# Designing a nanobody against Cas2

The target is the bacterial CRISPR-associated endoribonuclease Cas2.

Target sequence: MPMTVVVTRDVADRYRGFLASVMPEVAPGVYVSPEVSRAVRERIWTVLSDWWATMPGGSVVMSWRDGTSAGGLGLAMLGTPPVELADLDGVLVVRRKASTPPVL

Starting nanobody, numbered sequentially along the chain: QVQLQESGGGLVQAGGSLRLSCAASGRSIDLYFMGWYRQAPGKERELVATITEGGGTDYADSVRGRFTIARDNAKNTVYLQMNSLNPEDTAVYYCNAFRIGKYGGKLEDYWGQGTQVTVSS

Predicted starting complex, target first:
């Protein structure tokens, strides 16, 4: 099963409480599981996004294996500037975007 | 496998209170993460309150201090006590029960049909 990782920093207790109930907390604010399907991952992200819409603060990053994305890496973020993943001749690179908000 | 039926909605004046109930059948809810969502006309569905299988609660900032979620596993029911209601609370309120197995195993995700809450000014 592909690994899913969620990393949080300085988020409200609701985020940590929920994530701990559905994923092992292997370090403070770091949650990992090899058992997360697409449906489960999307449901988890919906919960996090719902809380973010009404109580933003800190940051949340979710990463998973995604064969349809550059380098096979799925990435979702709250509270951090967006980054771009690109494949330059088989090398996965990360670029910081300007301050312009991303179009979802 | 789990069926959810909301009740307790209706018309109420601003400043008033309502108590919503979500009765579950088919299976006990004691292993489920329970939540209330709402959807106002022209808006996306938003989370209002959650309660874990162990009783831990969380709330949207817009309702914190005014709404209280509670579970009664013996009655297989979850409640949303809504106090100090204002017109912005007008929405259809939905009950949700979900369970994700340890380490992100199988997903069970059940929704009720909704109950209308209308707060007049």

All structures and binding effects here are computed rather than measured, and they may be mistaken.

## The binder's CDR loops

What do p.Phe33Tyr in CDR1 and p.Gly105Gln in CDR3 do to the starting nanobody? The pair is predicted to be damaging. Phe33 originally rests against the target's Phe18, while Gly105 only grazes the target's Glu35 and Val40. The candidate has no reliable pose, so its contacts cannot be read. The starting design remains the template, meaning the best design so far.

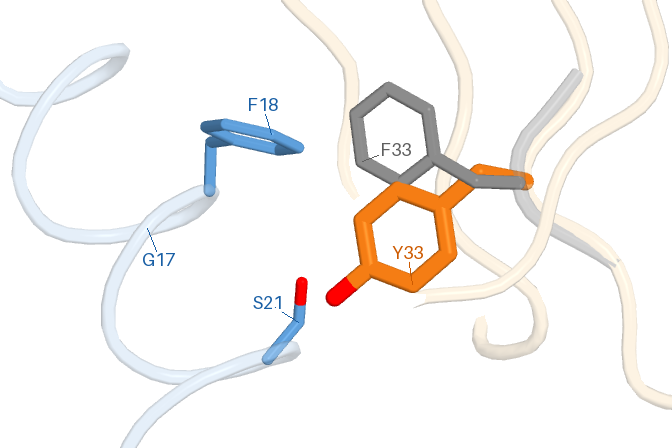
The edit p.Phe33Tyr is overlaid on the earlier pose near Gly17, Phe18 and Ser21, with the old side chain gray, the new one orange and target residues blue. Dashes in these pictures mark polar contacts in a single prediction; only those that persist from model to model count as bonds in the text.

What about p.Gly105Gln alone? The modelled interaction gets weaker, and again no dependable pose emerges. Glycine may give the loop flexibility or clearance beside the target's Glu35 and Val40 that glutamine cannot. The template stays.

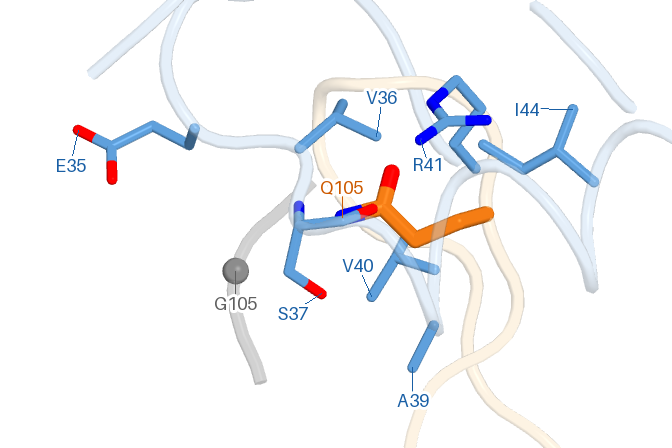
The edit p.Gly105Gln is overlaid on the earlier pose near target Glu35, Ser37 and Val40.

How do p.Thr52Ser and p.Tyr59Asn in CDR2 fare with p.Phe98Leu in CDR3? Together they are predicted to be advantageous. Position 52 has no stable contact either way, and position 59 loses its backbone hydrogen bond to the target's Arg14. The smaller Leu98 keeps the target's Arg43 but lets go of Phe18. Elsewhere, the binder's Phe33 now meets the target's Trp51, and its Tyr103 gains a backbone hydrogen bond with the target's Val22. The binder may sit more comfortably, though no single edit can be credited. This candidate becomes the template.

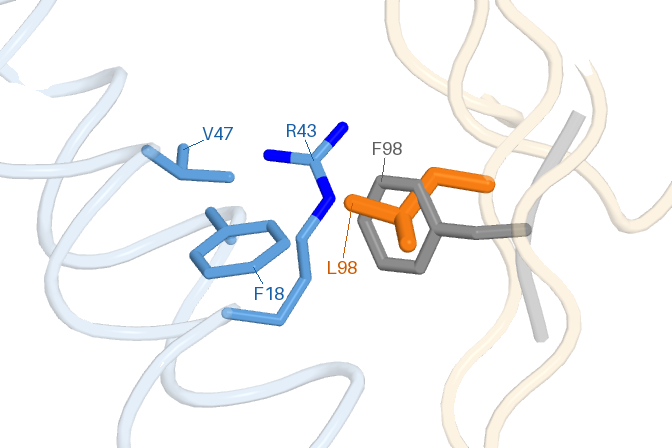
The edit p.Phe98Leu is shown with target Phe18, Arg43 and Val47.

## Around the target's Arg14, Val40 and Trp51

What follows from p.Asp58Trp, p.Ile100Trp and p.Leu107Gln? The candidate is much less likely to bind, by the model. In the template, CDR2's Asp58 forms a salt bridge with the target's Arg14. In CDR3, Ile100 nestles against the target's Val22, Val40 and Ile44, and Leu107 covers Ala39, Val40 and Arg43. No convincing pose remains. Crowding by tryptophan or lost nonpolar contact could be responsible, and the edits are dropped.

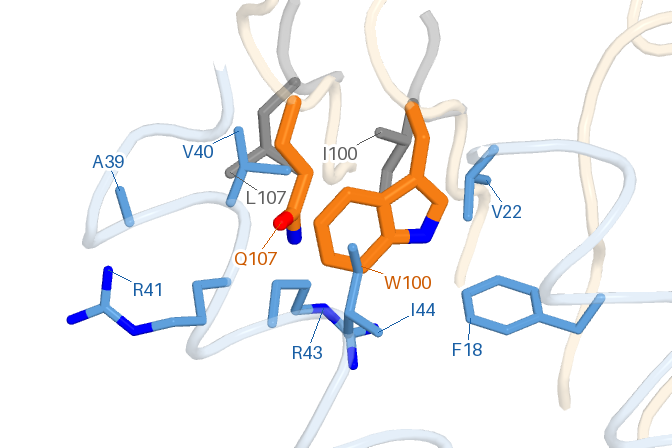
The edits p.Ile100Trp and p.Leu107Gln are overlaid on the earlier pose near target Val22, Val40, Arg43 and Ile44.

How do the same positions take p.Asp58Asn, p.Ile100Tyr and p.Leu107Lys? These are expected to hurt badly, and the model cannot place the binder with confidence. Asparagine removes the salt bridge's negative charge, tyrosine brings a ring to a patch of aliphatic side chains, and lysine puts positive charge near the target's Arg43. Any of these could matter, and none is kept.

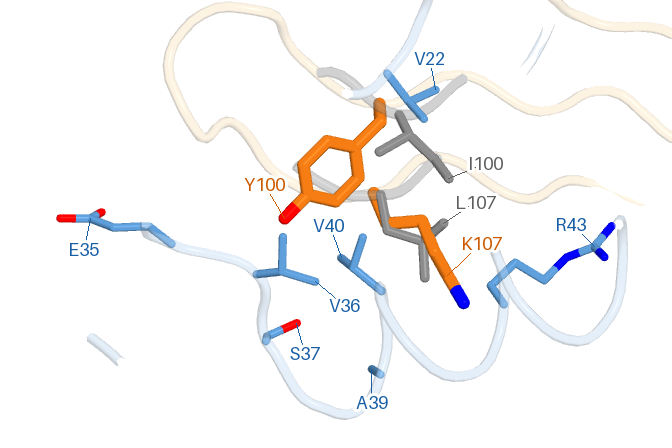
The edits p.Ile100Tyr and p.Leu107Lys are overlaid on the earlier pose near target Val22, Val40 and Arg43.

What does p.Phe33Tyr do by itself on this template? It is predicted to be damaging and is set aside. Phe33 lies against the target's Trp51, whereas Tyr33 only brushes it. The added hydroxyl may shift the ring in this particular pose.

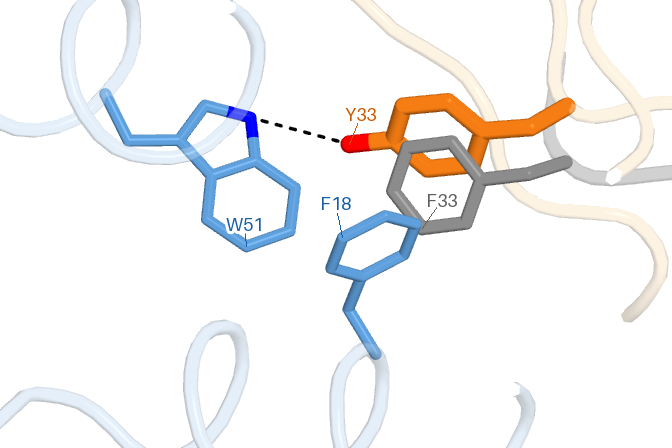
The edit p.Phe33Tyr is shown with target Phe18 and Trp51.

And p.Ile100Leu, which swaps one isomer for another? The modelled interaction gets far weaker. Isoleucine's contacts with the target's Val22, Val40 and Ile44 give way to an uncertain pose. Leucine is similarly hydrophobic but branches farther from the backbone, so shape probably matters here, as the tryptophan and tyrosine candidates also allow. Ile100 stays.

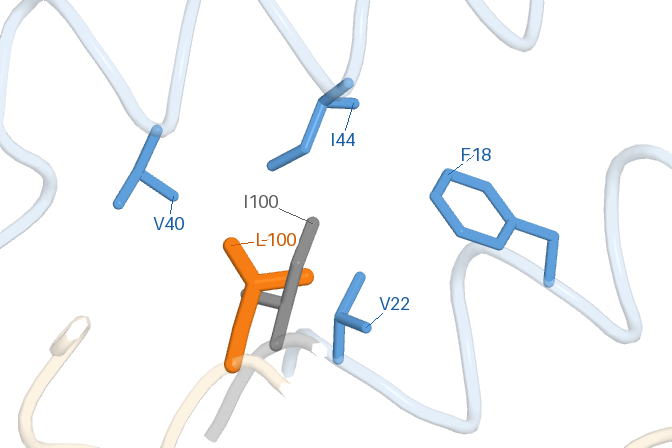
The edit p.Ile100Leu is shown with target Phe18, Val22, Val40 and Ile44.

## CDR3 and its neighbours

What comes of p.Gly104Tyr with p.Leu107Arg? The combination is predicted to be severely damaging and is discarded. Gly104 skims the target's Val22, Glu35, Val36, Ser37 and Val40, while Leu107 lies on the helix carrying Arg43. The candidate finds no trustworthy pose. Tyrosine may be too bulky for its place, or the new arginine may repel the target's.

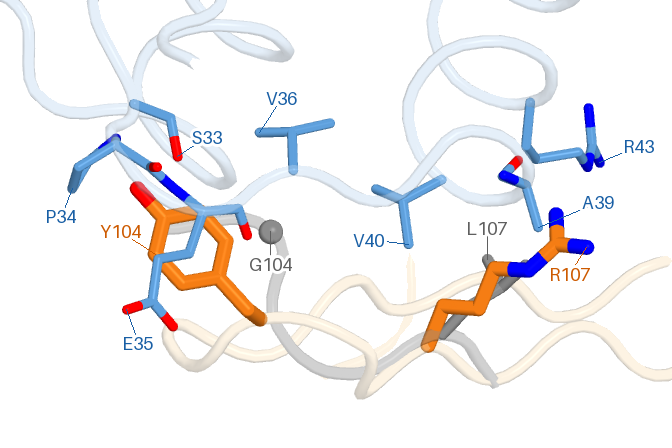
The edits p.Leu107Arg and p.Gly104Tyr are overlaid on the earlier pose near target Glu35, Val36, Val40 and Arg43.

How do p.Phe33Ile and p.Leu107Val fare? By the model, binding becomes far less likely, and no pose is settled. Both positions stay nonpolar, but isoleucine lacks the ring that meets the target's Trp51, and valine has less reach toward its Ala39, Val40 and Arg43. Hydrophobicity alone seems insufficient at one or both sites. The template stands.

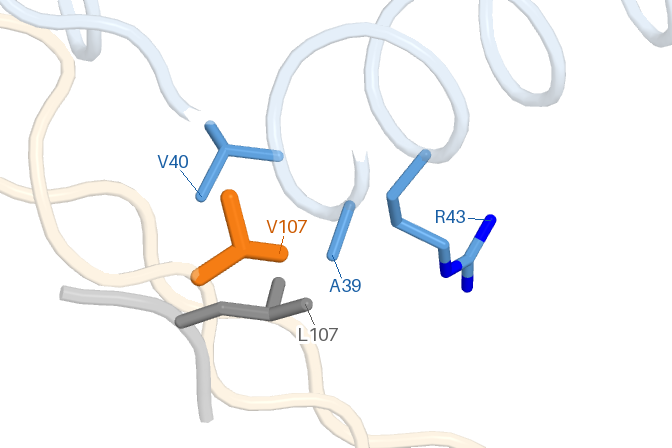
The edit p.Leu107Val is overlaid on the earlier pose near target Ala39, Val40 and Arg43.

What is the effect of p.Gly105Ala with p.Leu107Asp? They are expected to hurt greatly and are not retained. Gly105 has only a glancing contact with the target's Glu35. Aspartate at 107 could in principle pair with the target's Arg43, but it gives up leucine's nonpolar surface. With no reliable pose, that cost cannot be separated from the loss of glycine.

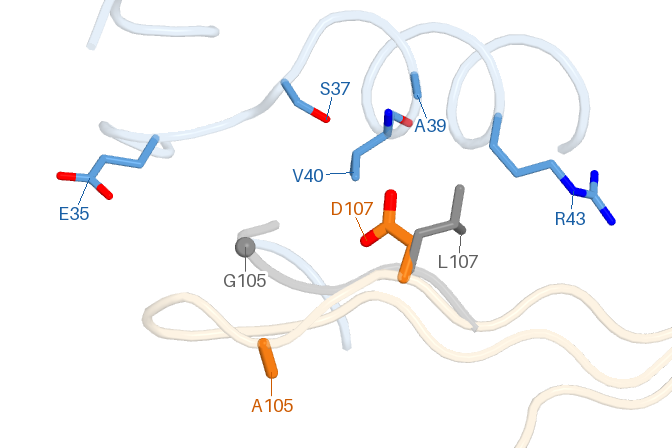
The edits p.Leu107Asp and p.Gly105Ala are overlaid on the earlier pose near target Glu35, Ala39, Val40 and Arg43.

What happens with p.Phe33Glu, p.Tyr103Thr and p.Gly104Leu? The modelled interaction weakens sharply, leaving the pose unresolved. The template's Tyr103 rests on the target's Pro24 and makes backbone hydrogen bonds to its Val22 and Ser33. The edits remove that ring, replace the one facing the target's Trp51 with a charge, and add bulk at 104. Each is a plausible cause, and all are dropped.

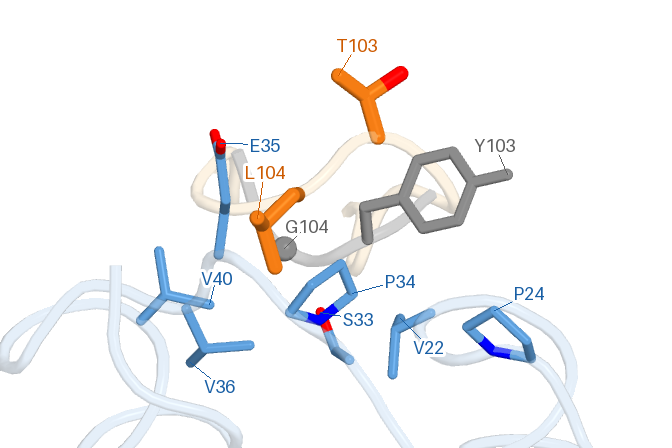
The edits p.Tyr103Thr and p.Gly104Leu are overlaid on the earlier pose near target Val22, Pro24, Ser33 and Glu35.

What do p.Leu98Arg and p.Lys102Leu bring? They are predicted to be highly damaging, so the template is unchanged. Leu98 leans on the target's Arg43, and Lys102 lightly touches its Ala20, Ser21 and Val22. The candidate has no credible pose. Repulsion between arginines is one possibility, though losing the lysine may also count.

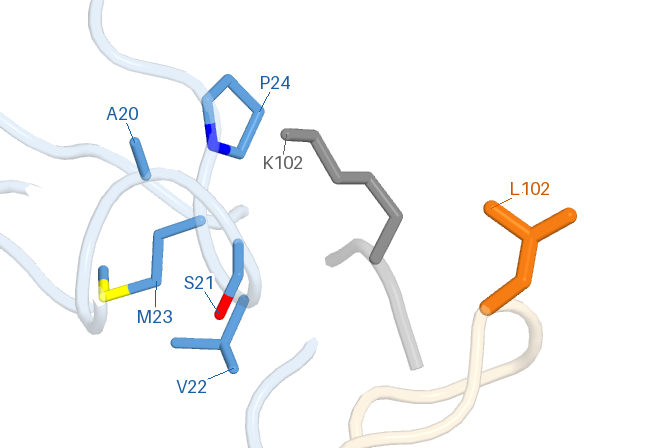
The edit p.Lys102Leu is overlaid on the earlier pose beside target Ala20 through Pro24.

How does the binder take p.Phe33Val, p.Gly105Pro and p.Leu107Arg? It is much less likely to bind, by the model, which again finds no firm placement. Valine removes the ring beside the target's Trp51, proline constrains the loop, and arginine brings like charge toward the target's Arg43. Their effects cannot be disentangled, and none goes forward.

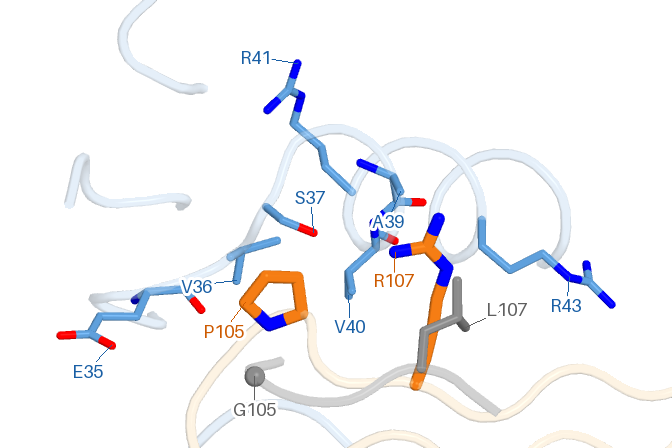
The edits p.Leu107Arg and p.Gly105Pro are overlaid on the earlier pose near target Glu35, Val40 and Arg43.

## The target's Phe18, Trp51 and nearby arginines

What results from p.Phe33Tyr together with p.Gly104Asp? The pair is expected to help, and becomes the template. Tyr33 now sits against the target's Trp51, while Asp104 just grazes its Glu35. The binder's Lys102 settles onto the target's Val22, Met23 and Pro24. Meanwhile, the binder's Tyr103 loses its backbone hydrogen bonds to the target's Val22 and Ser33, and its Tyr37 loses a hydrogen bond to the target's Asp50. Since p.Phe33Tyr alone is predicted to hurt, Asp104 makes the difference, perhaps by reshaping CDR3. Whether it would help without Tyr33 is untested.

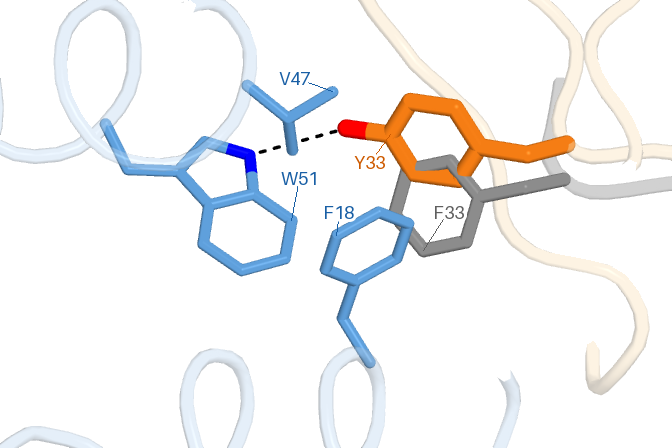
The edit p.Phe33Tyr is shown with target Phe18, Val47 and Trp51.

What about p.Tyr33His, p.Thr50Asn and p.Leu98Phe? The modelled interaction gets much weaker. His33 leaves the target's Trp51 and only skims Phe18 and Ser21. CDR2's Asn50 grazes the target's Arg14 and Trp51, where threonine grazed Trp51. Phe98 adds the target's Phe18 and Val47 to its Arg43 contact, so broader contact at one position is no guarantee. Losing the ring against Trp51 may outweigh it. The template is retained.

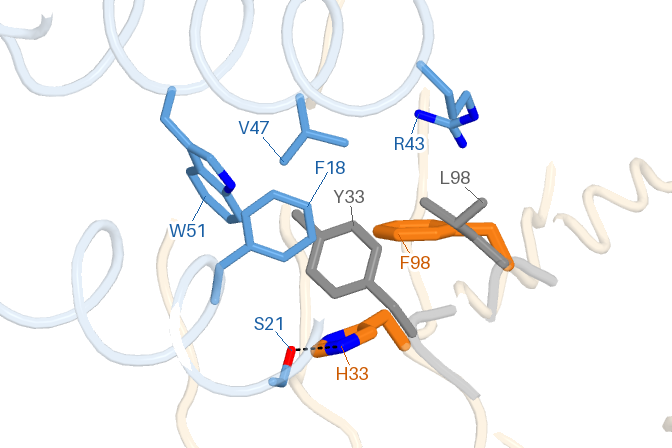
The edits p.Leu98Phe and p.Tyr33His are shown with target Phe18, Ser21, Arg43, Val47 and Trp51.

What does p.Asp58Leu do alone? It is predicted to be strongly advantageous, and this candidate becomes the template. The salt bridge to the target's Arg14 goes, but leucine still lies against that arginine and also reaches Trp51, Thr54 and Met55. The binder's Thr50 closes onto the target's Trp51, and its Gly56 backbone hydrogen-bonds to Arg14. Burying nonpolar surface probably repays more than an exposed ion pair. The earlier tryptophan and asparagine here came with edits at 100 and 107, so they say little about position 58.

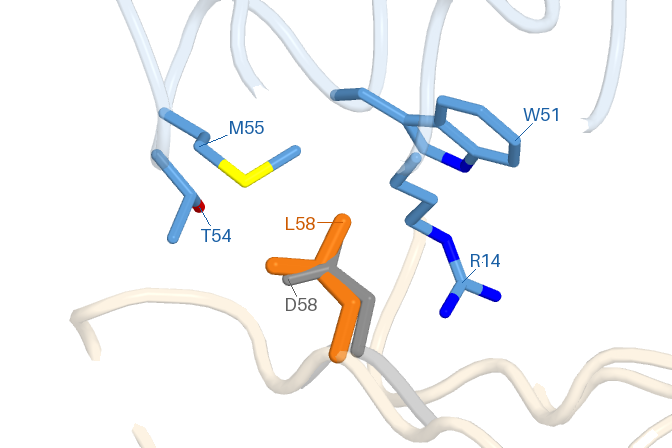
The edit p.Asp58Leu is shown with target Arg14, Trp51, Thr54 and Met55.

How do p.Tyr103Arg and p.Asp109Asn in CDR3 fare? They are expected to hurt severely, and no dependable pose survives. The first removes the ring on the target's Pro24, and the second neutralizes the salt-bridge partner of its Arg43. Either loss could explain the result, and neither edit is kept.

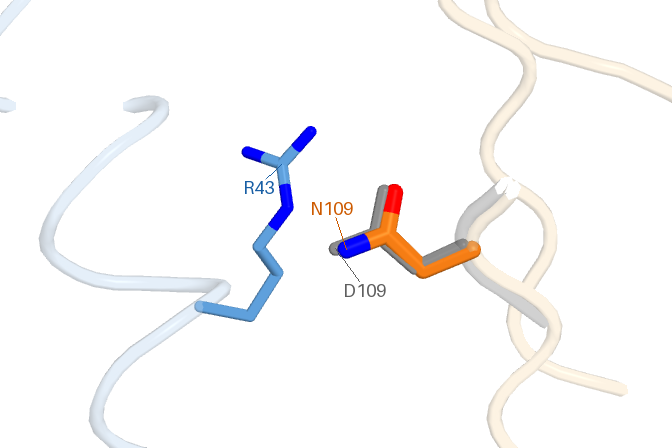
The edit p.Asp109Asn is overlaid on the earlier pose beside target Arg43.

## The whole interface

The best design carries p.Phe33Tyr, p.Thr52Ser, p.Asp58Leu, p.Tyr59Asn, p.Phe98Leu and p.Gly104Asp. It is predicted to bind far better than the start, with a confidently modelled interface.

Final sequence: QVQLQESGGGLVQAGGSLRLSCAASGRSIDLYYMGWYRQAPGKERELVATISEGGGTLNADSVRGRFTIARDNAKNTVYLQMNSLNPEDTAVYYCNALRIGKYDGKLEDYWGQGTQVTVSS

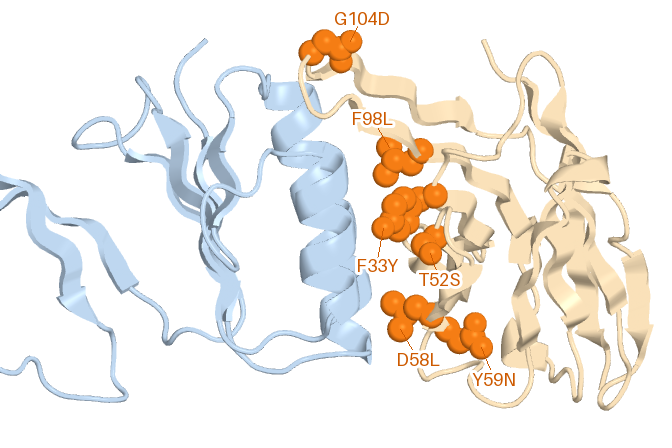
The final complex is shown with the target pale blue, the binder pale orange and side chains that differ from the start as orange spheres.

The predictions favor nonpolar cover for two target patches. Around the target's Trp51, they prefer the binder's Leu58 to aspartate, along with an aromatic ring at 33, where tyrosine succeeds in the company of Asp104. At the target's Val22, Val40 and Ile44, they favor the binder's Ile100, for which even leucine is a poor substitute.

The target's Arg43 is met by the binder's Leu98 and Leu107, a hydrogen bond from Asn96 and a salt bridge from Asp109. The binder's Lys102 and Tyr103 hold the stretch around the target's Pro24.

The predictions argue against changing the binder's Ile100 or Gly105. With less certainty, since those edits come in groups, they also disfavor replacing Leu107, removing the rings at 33 or 103, putting large nonpolar side chains at 104, and adding positive or removing negative charge near the target's Arg43.